The surface that this antibody Fv covers on rhodanese from Alphaproteobacteria runs from a helix near the N-terminus, along a largely hydrophobic loop, into the next helix, and takes in nearby loops and strands. The structures and binding effects described here all come from a prediction model, not from experiments at the bench.

Target sequence: MTKTIKEMLEEANTVVPVISPQDAFDLQKQGALIIDTREIEEVKKSGKVKGAYHIPRGLIEFQNKITNPNGIEDFSPENTIILYCAAGGRAALAGKALNDLGFNSVFNLGGFNDWTSANLPIEKED

Starting design: VH: QVQLVQSGAEVKKPGSSVKVSCKASGYTLTSYHMHWVRQAPGQGLEWIGVINTRFGSTAYNQKFKGRATITADKSTSTAYMELSSLRSEDTAVYYCARPVLVPRGAVLVINVWGQGTLVTVSS VL: QIQLTQSPSSLSASVGDRVTITCSASSSVKNLYWYQQKPGKAPKAWIYKASYLASGVPSRFSGSGSGTDYTLTISSLQPEDFATYYCQQQTNGPYTFGGGTKVEIK

Predicted complex (target, then binder):
Amino acid sequence: MTKTIKEMLEEANTVVPVISPQDAFDLQKQGALIIDTREIEEVKKSGKVKGAYHIPRGLIEFQNKITNPNGIEDFSPENTIILYCAAGGRAALAGKALNDLGFNSVFNLGGFNDWTSANLPIEKED
Amino acid sequence: QVQLVQSGAEVKKPGSSVKVSCKASGYTLTSYHMHWVRQAPGQGLEWIGVINTRFGSTAYNQKFKGRATITADKSTSTAYMELSSLRSEDTAVYYCARPVLVPRGAVLVINVWGQGTLVTVSS
Amino acid sequence: QIQLTQSPSSLSASVGDRVTITCSASSSVKNLYWYQQKPGKAPKAWIYKASYLASGVPSRFSGSGSGTDYTLTISSLQPEDFATYYCQQQTNGPYTFGGGTKVEIK
């Protein structure tokens, strides 16, 4: 049985809640990890959320502490993980994958433009 | 400041449909899912479904699949729930509801409710 | 999918009584919530994540439990506590509510 992209996003919707950029910012100040799941060229063009890690969608399952003992330290199942991409679709699918891996607290912030439209801080990569 | 304002009470005949609106104000509609919950007179709460207001994707309680349709219109900041093939047991107060982030524990809790819309189905 | 069974469905108690309400899930849940509802009003979130009191909830309320078995306890019932209490889960969709427990004055 095959699934459409709509069905895949619908499944992700049942387990990965969307939150506002302001809520994500407040959680980040309390230690949550914000992850930019876009491709590197997108990040180079626009910058990213200030303090966010850049982990492309395709590496999400492999860079965390459940899967990889040498994974990113703050990317652990006890932490709150907040994901975004350009429009939120990649973030939804990545969040579903993290939920399946046993992450306890995963949110979808939506798109980078949602963050900038809320006038929240960004940073550019050198 | 965050408010959900629903359309007014309706009286419907069996076999017809009803569409309840829920106007959101004080926040950006696409920042949170929108839930629909109903309560028949003297009965408990029953979750109908949810819409991801950003993508338009939905999930429904199986009891209502095929009869309920939840939509959202970003341009008017309004969500809708339509229930077709109405029966007398669909008489209930219908609520739209939105989660609120509780930073302690990093959880979303459904706690912004519309005022409710009474739908009465009688012949 | 996850069914929540509340017990009892109703109870009568006197002011000052200790009241305990249970909620049993058909499979393990992560985020169990309690709502209070008074007649004619929308529900109010009361306890979240099994044990954290919502803002403004009196300390006589407590919640406990994990996995499939949860309780809400009122240590000394007050007149304003007469209401219906619902458990609710958000571990996965569809979200579900318990059938409710009506707390009435004796």
């Amino acid at each position: 049985m095959t699934k459409t992209i709509k069905e895949m996003l619908e499944e992700a919707n049942t387990v990965v809640p969307v939150i506002s950029p302001q809520d994500a910012f407040d959680l980040q100040k309390q230690g949550a990890l914000i992850i930019d799941t876009r491709e590197i060229e997108e990040v180079k063009k626009s910058g990213k959320v200030k303090g966010a890690y850049h982990i492309p969608r395709g590496l999400i399952e492999f860079q965390n502490k459940i899967t990889n003992p040498n994974g990113i330290e703050d990317f652990s199942p006890e932490n709150t993980i907040i994901l975004y991409c350009a429009a939120g679709g990649r973030a939804a699918l990545a969040g579903k994958a993290l939920n399946d891996l046993g992450f306890n607290s995963v949110f979808n912030l939506g798109g980078f433009n949602d963050w900038t439209s809320a006038n929240l801080p960004i940073e550019k990569e050198d | 400041q965050v408010q959900l304002v629903q359309s007014g009470a309706e009286v419907k005949k069996p076999g017809s449909s009803v569409k309840v609106s829920c106007k959101a104000s004080g926040y950006t509609l696409t920042s949170y899912h929108m839930h629909w919950v109903r309560q028949a007179p003297g009965q408990g709460l029953e979750w109908i479904g949810v819409i991801n207001t950003r993508f338009g994707s939905t999930a429904y309680n199986q009891k209502f699949k095929g009869r309920a349709t939840i939509t959202a219109d970003k341009s008017t900041s309004t969500a809708y729930m339509e229930l077709s093939s109405l029966r007398s047991e669909d008489t209930a107060v219908y609520y739209c509801a939105r989660p609120v982030l509780v930073p302690r524990g990093a959880v979303l809790v459904i706690n912004v409710w519309g005022q409710g819309t009474l739908v009465t189905v009688s012949s | 999918q996850i069914q929540l069974t509340q017990s009892p469905s109703s109870l009568s108690a006197s002011v000052g009584d200790r009241v305990t309400i249970t909620c049993s899930a058909s499979s393990s849940v992560k985020n169990l919530y309690w709502y209070q509802q008074k007649p004619g009003k929308a529900p109010k979130a009361w306890i979240y994540k099994a044990s954290y009191l919502a803002s403004g909830v009196p300390s006589r309320f407590s919640g406990s439990g994990s996995g499939t078995d949860y309780t809400l306890t009122i240590s000394s019932l007050q007149p304003e506590d007469f209401a219906t209490y619902y458990c609710q889960q958000q571990t996965n969709g569809p979200y579900t509510f318990g059938g409710g427990t009506k707390v009435e004055i004796k």

Numbering is sequential along each chain and follows no antibody scheme. Binder residues are marked VH or VL, and each step is compared with the parent, the best design up to that point.

Step 1 makes VH L101H in CDR-H3, where the leucine rests against target Asp23 and Leu27. The variant is far less likely to bind, by the model. No reliable pose emerges, so new contacts cannot be read, but a polar ring may be a poor partner for target Leu27.

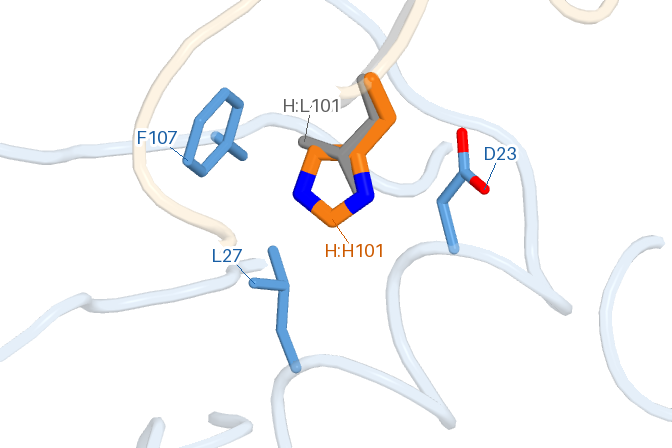
VH L101H with target Asp23, Leu27 and Phe107; close-ups show the old side chain in gray, the new one in orange and target residues in blue. Dashes in these pictures mark polar contacts in a single prediction; the discussion ignores those that don't recur across predictions.

Step 2, VH H33W, enlarges a CDR-H1 histidine that touches target Val18. This gives a far better predicted binder, which becomes the parent. The tryptophan lies along target Thr14, Val15, Val16 and Pro17, while VH Asn52 and VH Arg54 gain hydrogen bonds to the backbone of target Asn13 and Ala87, respectively. The broad indole probably helps by covering more of the hydrophobic loop.

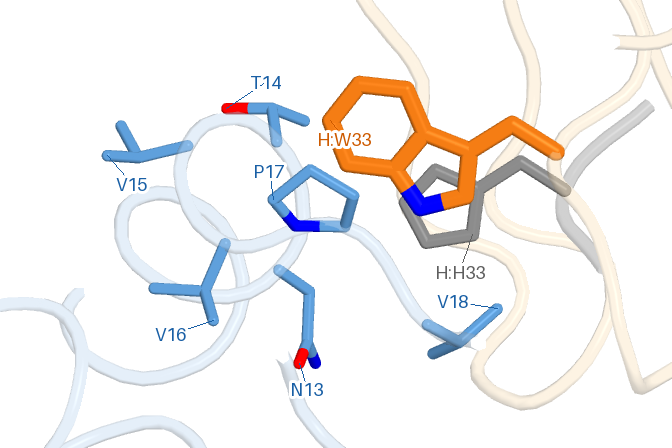
VH H33W beside the target stretch from Asn13 to Val18.

In step 3, VH S31G removes the CDR-H1 side chain that meets target Ser20. Predicted binding is much poorer. Glycine only grazes target Val18, Ile19 and Ser20, so lost packing and a looser backbone may both contribute.

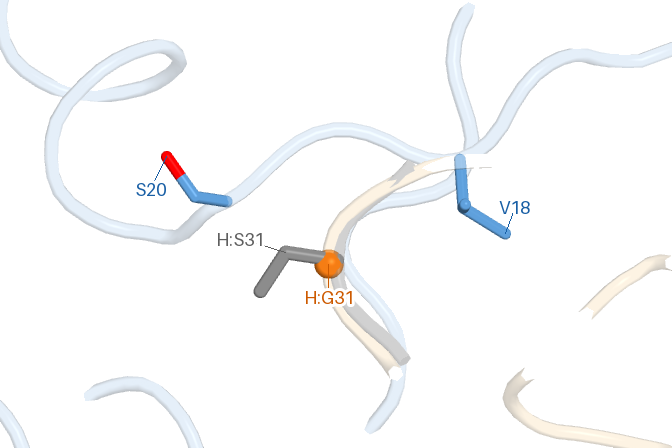
VH S31G with target Val18 and Ser20.

Step 4 is VH W33T, replacing the ring that spans target Thr14 to Pro17. By the model, the variant is less likely to bind. Threonine keeps no consistent contact, presumably being too short to reach the loop, and VH Asn52 loses its bond to the target Asn13 backbone.

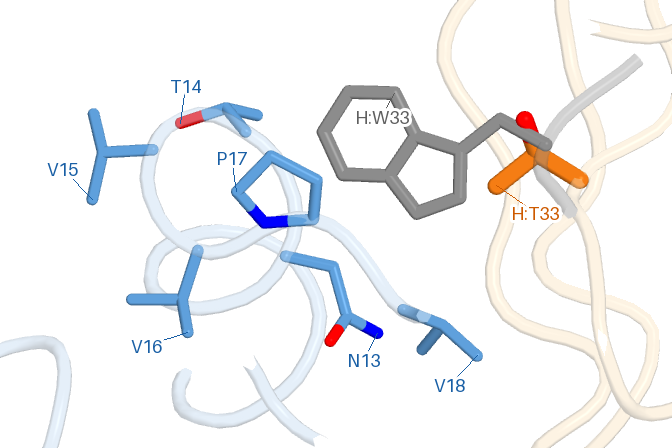
VH W33T facing target Asn13 through Val18.

Step 5 makes VH N52D in CDR-H2, at the asparagine that hydrogen-bonds to the backbone of target Asn13. The result is a far poorer predicted binder. Aspartate still touches that residue, but the bond is gone. A likely reason is that an amide can donate a hydrogen to a backbone carbonyl, whereas a carboxylate cannot.

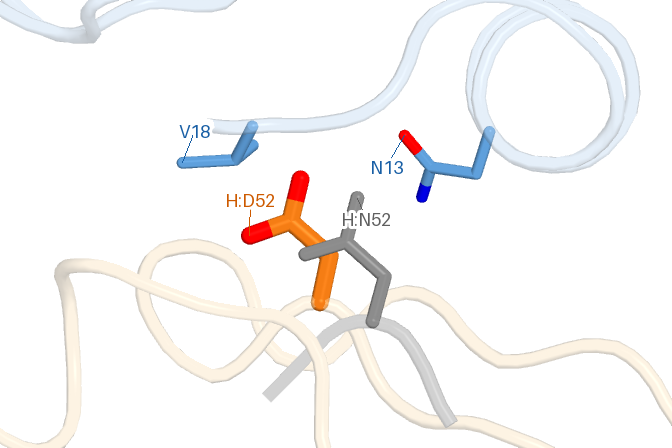
VH N52D with target Asn13 and Val18.

Step 6, VH L101K, returns to the leucine against target Asp23 and Leu27. Binding becomes far less likely, by the model, and the complex cannot be placed with confidence. Lysine could in principle pair with the aspartate, but this result and the histidine one suggest that nonpolar packing matters more here.

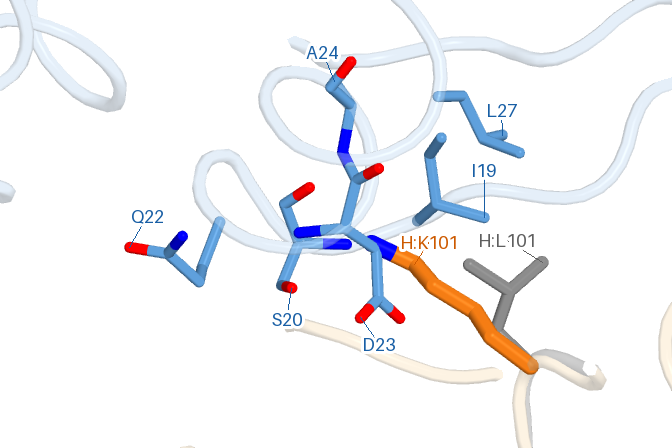
VH L101K with target residues including Ile19, Asp23 and Leu27.

Step 7 combines VH F55D + VH L108Y. The CDR-H2 phenylalanine sits on target Asn13 and Gly88, and the CDR-H3 leucine on target Pro17, Ile19 and Phe107. Together they yield a much poorer predicted binder. The aspartate makes no lasting contact, while the tyrosine leaves target Pro17 and hydrogen-bonds to target Asp23 and the Ser20 backbone. The new bonds apparently do not repay the lost packing, though the two effects cannot be separated.

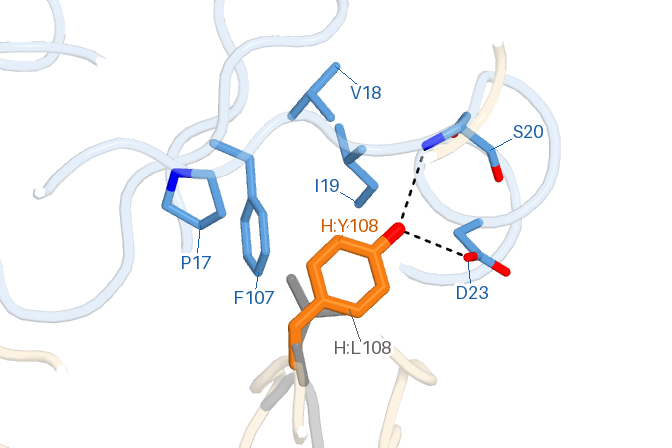
VH L108Y with target Pro17 to Ser20, Asp23 and Phe107.

Step 8 combines VH W33H + VL P94I. The tryptophan covers target Thr14 to Pro17, and the CDR-L3 proline has no regular contact with the target. The model finds this variant more likely to bind, and both substitutions pass into the new parent. The histidine touches target Thr14 and Val18 and bonds to the target Asn13 backbone. Hydrogen bonds also appear between the VH Ala106 backbone and target Ser105, and between VL Asn92 and target Asn99. Because histidine is the starting residue, only VL P94I now differs from the start, so it accounts for the gain over that design. The isoleucine makes no steady contact either, and may act by changing how neighboring loops sit.

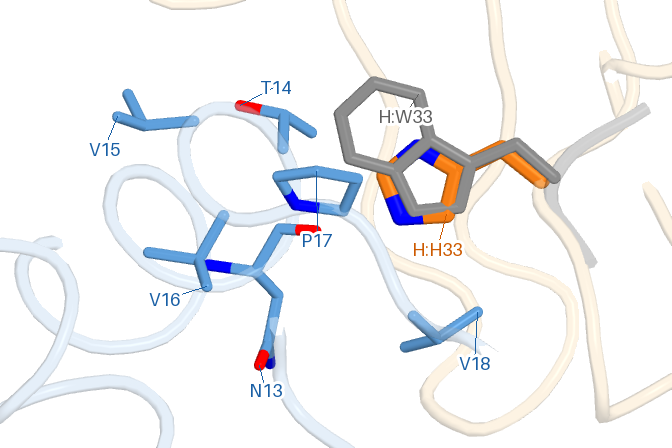
VH W33H alongside target Asn13 to Val18.

In step 9, VL N92Y replaces the CDR-L3 asparagine bonded to target Asn99. Predicted binding is about the same, and the parent stays. Tyrosine leans on target Val15 and bonds to target Asp100, seemingly an even trade.

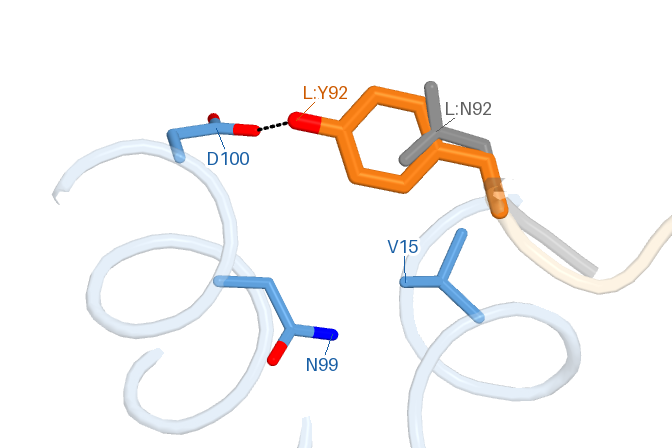
VL N92Y with target Val15, Asn99 and Asp100.

Step 10 makes VH L108W, at the leucine nestled against target Pro17, Ile19 and Phe107. This variant is a far poorer predicted binder. Tryptophan loses target Ile19, and VH Ser31, VH His33 and VH Phe55 lose target Ser20, Thr14 and Gly88, respectively. Although a little new packing appears elsewhere, the ring seems too bulky to fit without displacing the other loops.

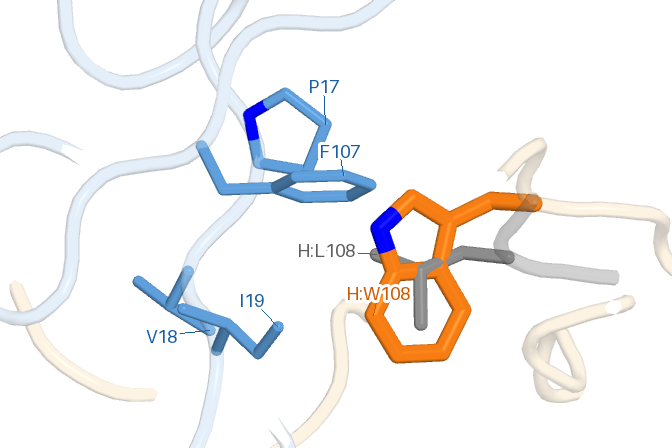
VH L108W with target Pro17, Val18, Ile19 and Phe107.

Step 11, VH S31M, lengthens the side chain that meets target Ser20. The modelled likelihood of binding hardly moves, and serine is retained. Methionine touches the same residue, so its extra length appears to add nothing.

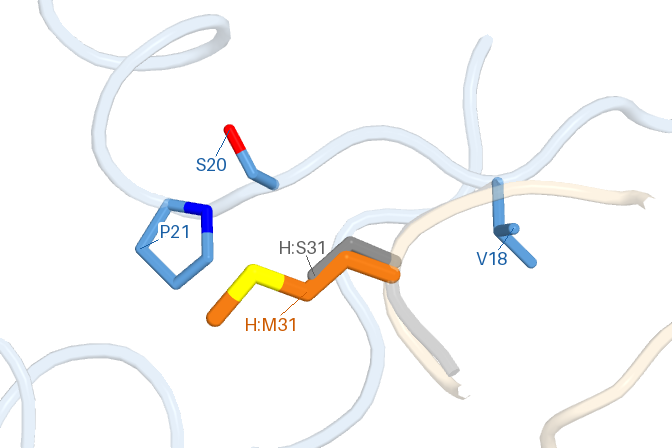
VH S31M near target Val18, Ser20 and Pro21.

Step 12 is VH F55L, at the ring lying on target Asn13 and Gly88. It produces a poorer predicted binder. Leucine keeps only the contact with target Asn13. A flat, longer ring probably reaches the exposed glycine backbone more easily than a branched chain does.

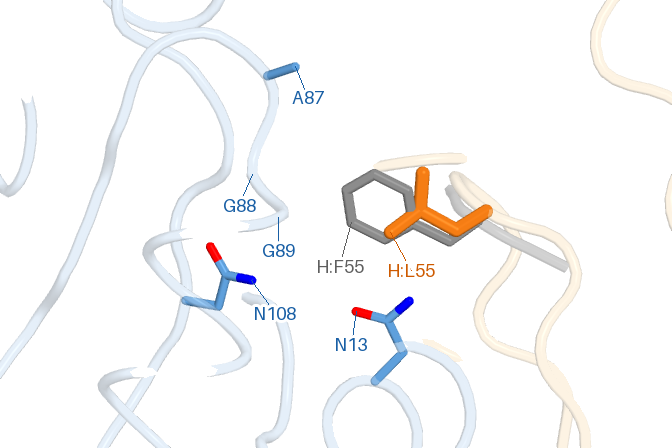
VH F55L with target residues including Asn13, Ala87 and Gly88.

Step 13 makes VL N92M, again at the partner of target Asn99. The variant is about as likely to bind, by the model, and is not carried forward. Methionine gives up the hydrogen bond and rests on target Val15, which may compensate.

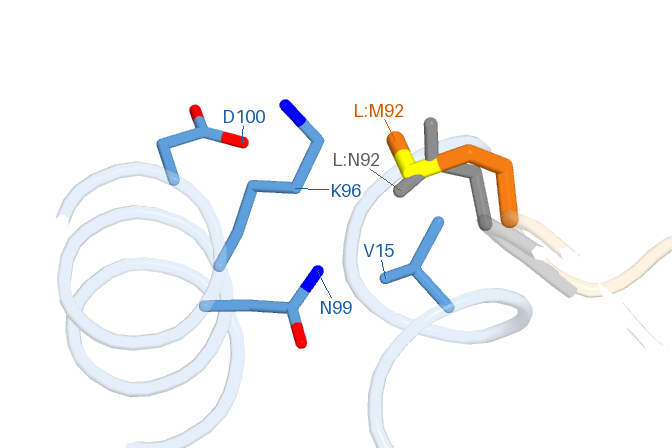
VL N92M with target Val15, Lys96, Asn99 and Asp100.

In step 14, VL K30N changes a CDR-L1 lysine that just brushes target Gly102 and Asn104. The prediction is essentially unchanged, so lysine stays. Asparagine hydrogen-bonds to target Asn104, but at the rim such a bond may be worth little more than one to water.

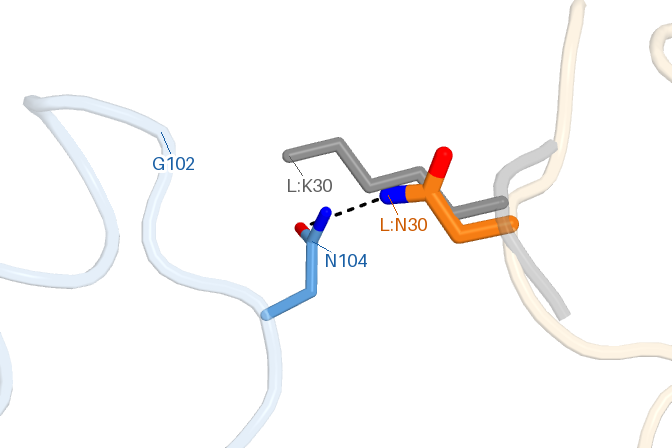
VL K30N with target Gly102 and Asn104.

Step 15, VH T53P, alters a CDR-H2 threonine with no consistent target contact. The variant is a better predicted binder and becomes the parent. Proline also stays clear of the target, so contacts do not explain the gain. It may stiffen the loop that presents VH Asn52, VH Arg54 and VH Phe55.

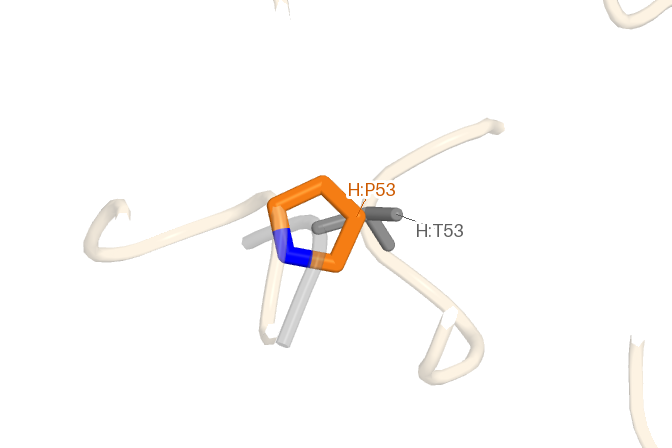
VH T53P, with no target residue near enough to be drawn.

Step 16 combines VH S31D + VH P103L. The serine meets target Ser20, and the CDR-H3 proline skims target Leu27 and Gln30. By the model, binding is about as likely as before, and neither substitution is kept. Aspartate holds the contact with target Ser20, while leucine packs against target Asp26, Leu27 and Gln30 and bonds to that glutamine through its backbone. Either the added contacts are worth little or the two substitutions offset each other.

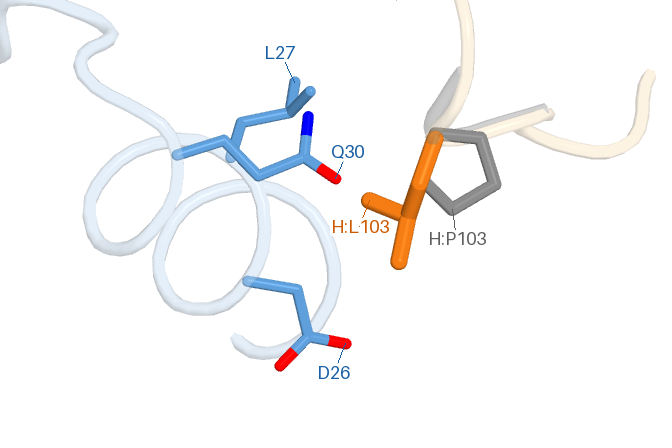
VH P103L with target Asp26, Leu27 and Gln30.

The best design overall is the one from step 15, which differs from the start by VH T53P + VL P94I. It is a far better predicted binder than the start, and its interface is modelled with confidence.

Final design: VH: QVQLVQSGAEVKKPGSSVKVSCKASGYTLTSYHMHWVRQAPGQGLEWIGVINPRFGSTAYNQKFKGRATITADKSTSTAYMELSSLRSEDTAVYYCARPVLVPRGAVLVINVWGQGTLVTVSS VL: QIQLTQSPSSLSASVGDRVTITCSASSSVKNLYWYQQKPGKAPKAWIYKASYLASGVPSRFSGSGSGTDYTLTISSLQPEDFATYYCQQQTNGIYTFGGGTKVEIK

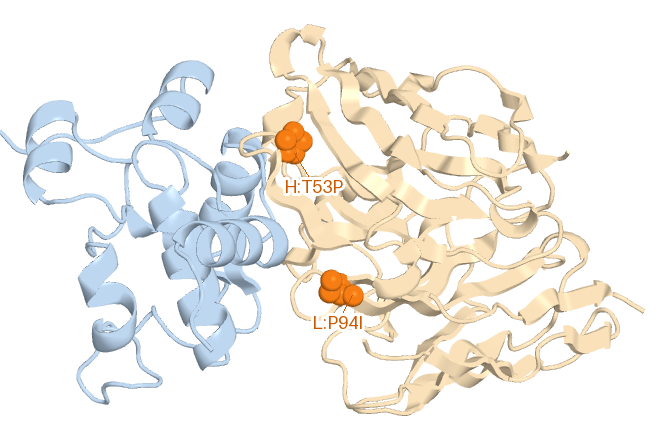
The whole final complex, with the target in pale blue, the binder in pale orange and the side chains of VH T53P + VL P94I as orange spheres.

On this target, the predictions favor an interface carried mainly by VH. They favor leucine at VH 101 against target Asp23 and Leu27, and at VH 108 against target Pro17, Ile19 and Phe107. In CDR-H2 they favor a hydrogen-bond donor at VH 52 for the target Asn13 backbone and an aromatic ring at VH 55 over target Gly88, alongside a salt bridge from VH Arg54 to target Asp114 that no step tests. VH 33 is suited by a ring, histidine or tryptophan, that reaches the hydrophobic loop, while VH 31 accepts varied side chains that touch target Ser20. Proline at VH 53 and isoleucine at VL 94 are favored without steady contact, whereas new contacts from VL 30 and VL 92 make little difference. The predictions disfavor histidine or lysine at VH 101, tryptophan's bulk at VH 108, a carboxylate at VH 52, glycine at VH 31, and loss of the ring at VH 33 or VH 55.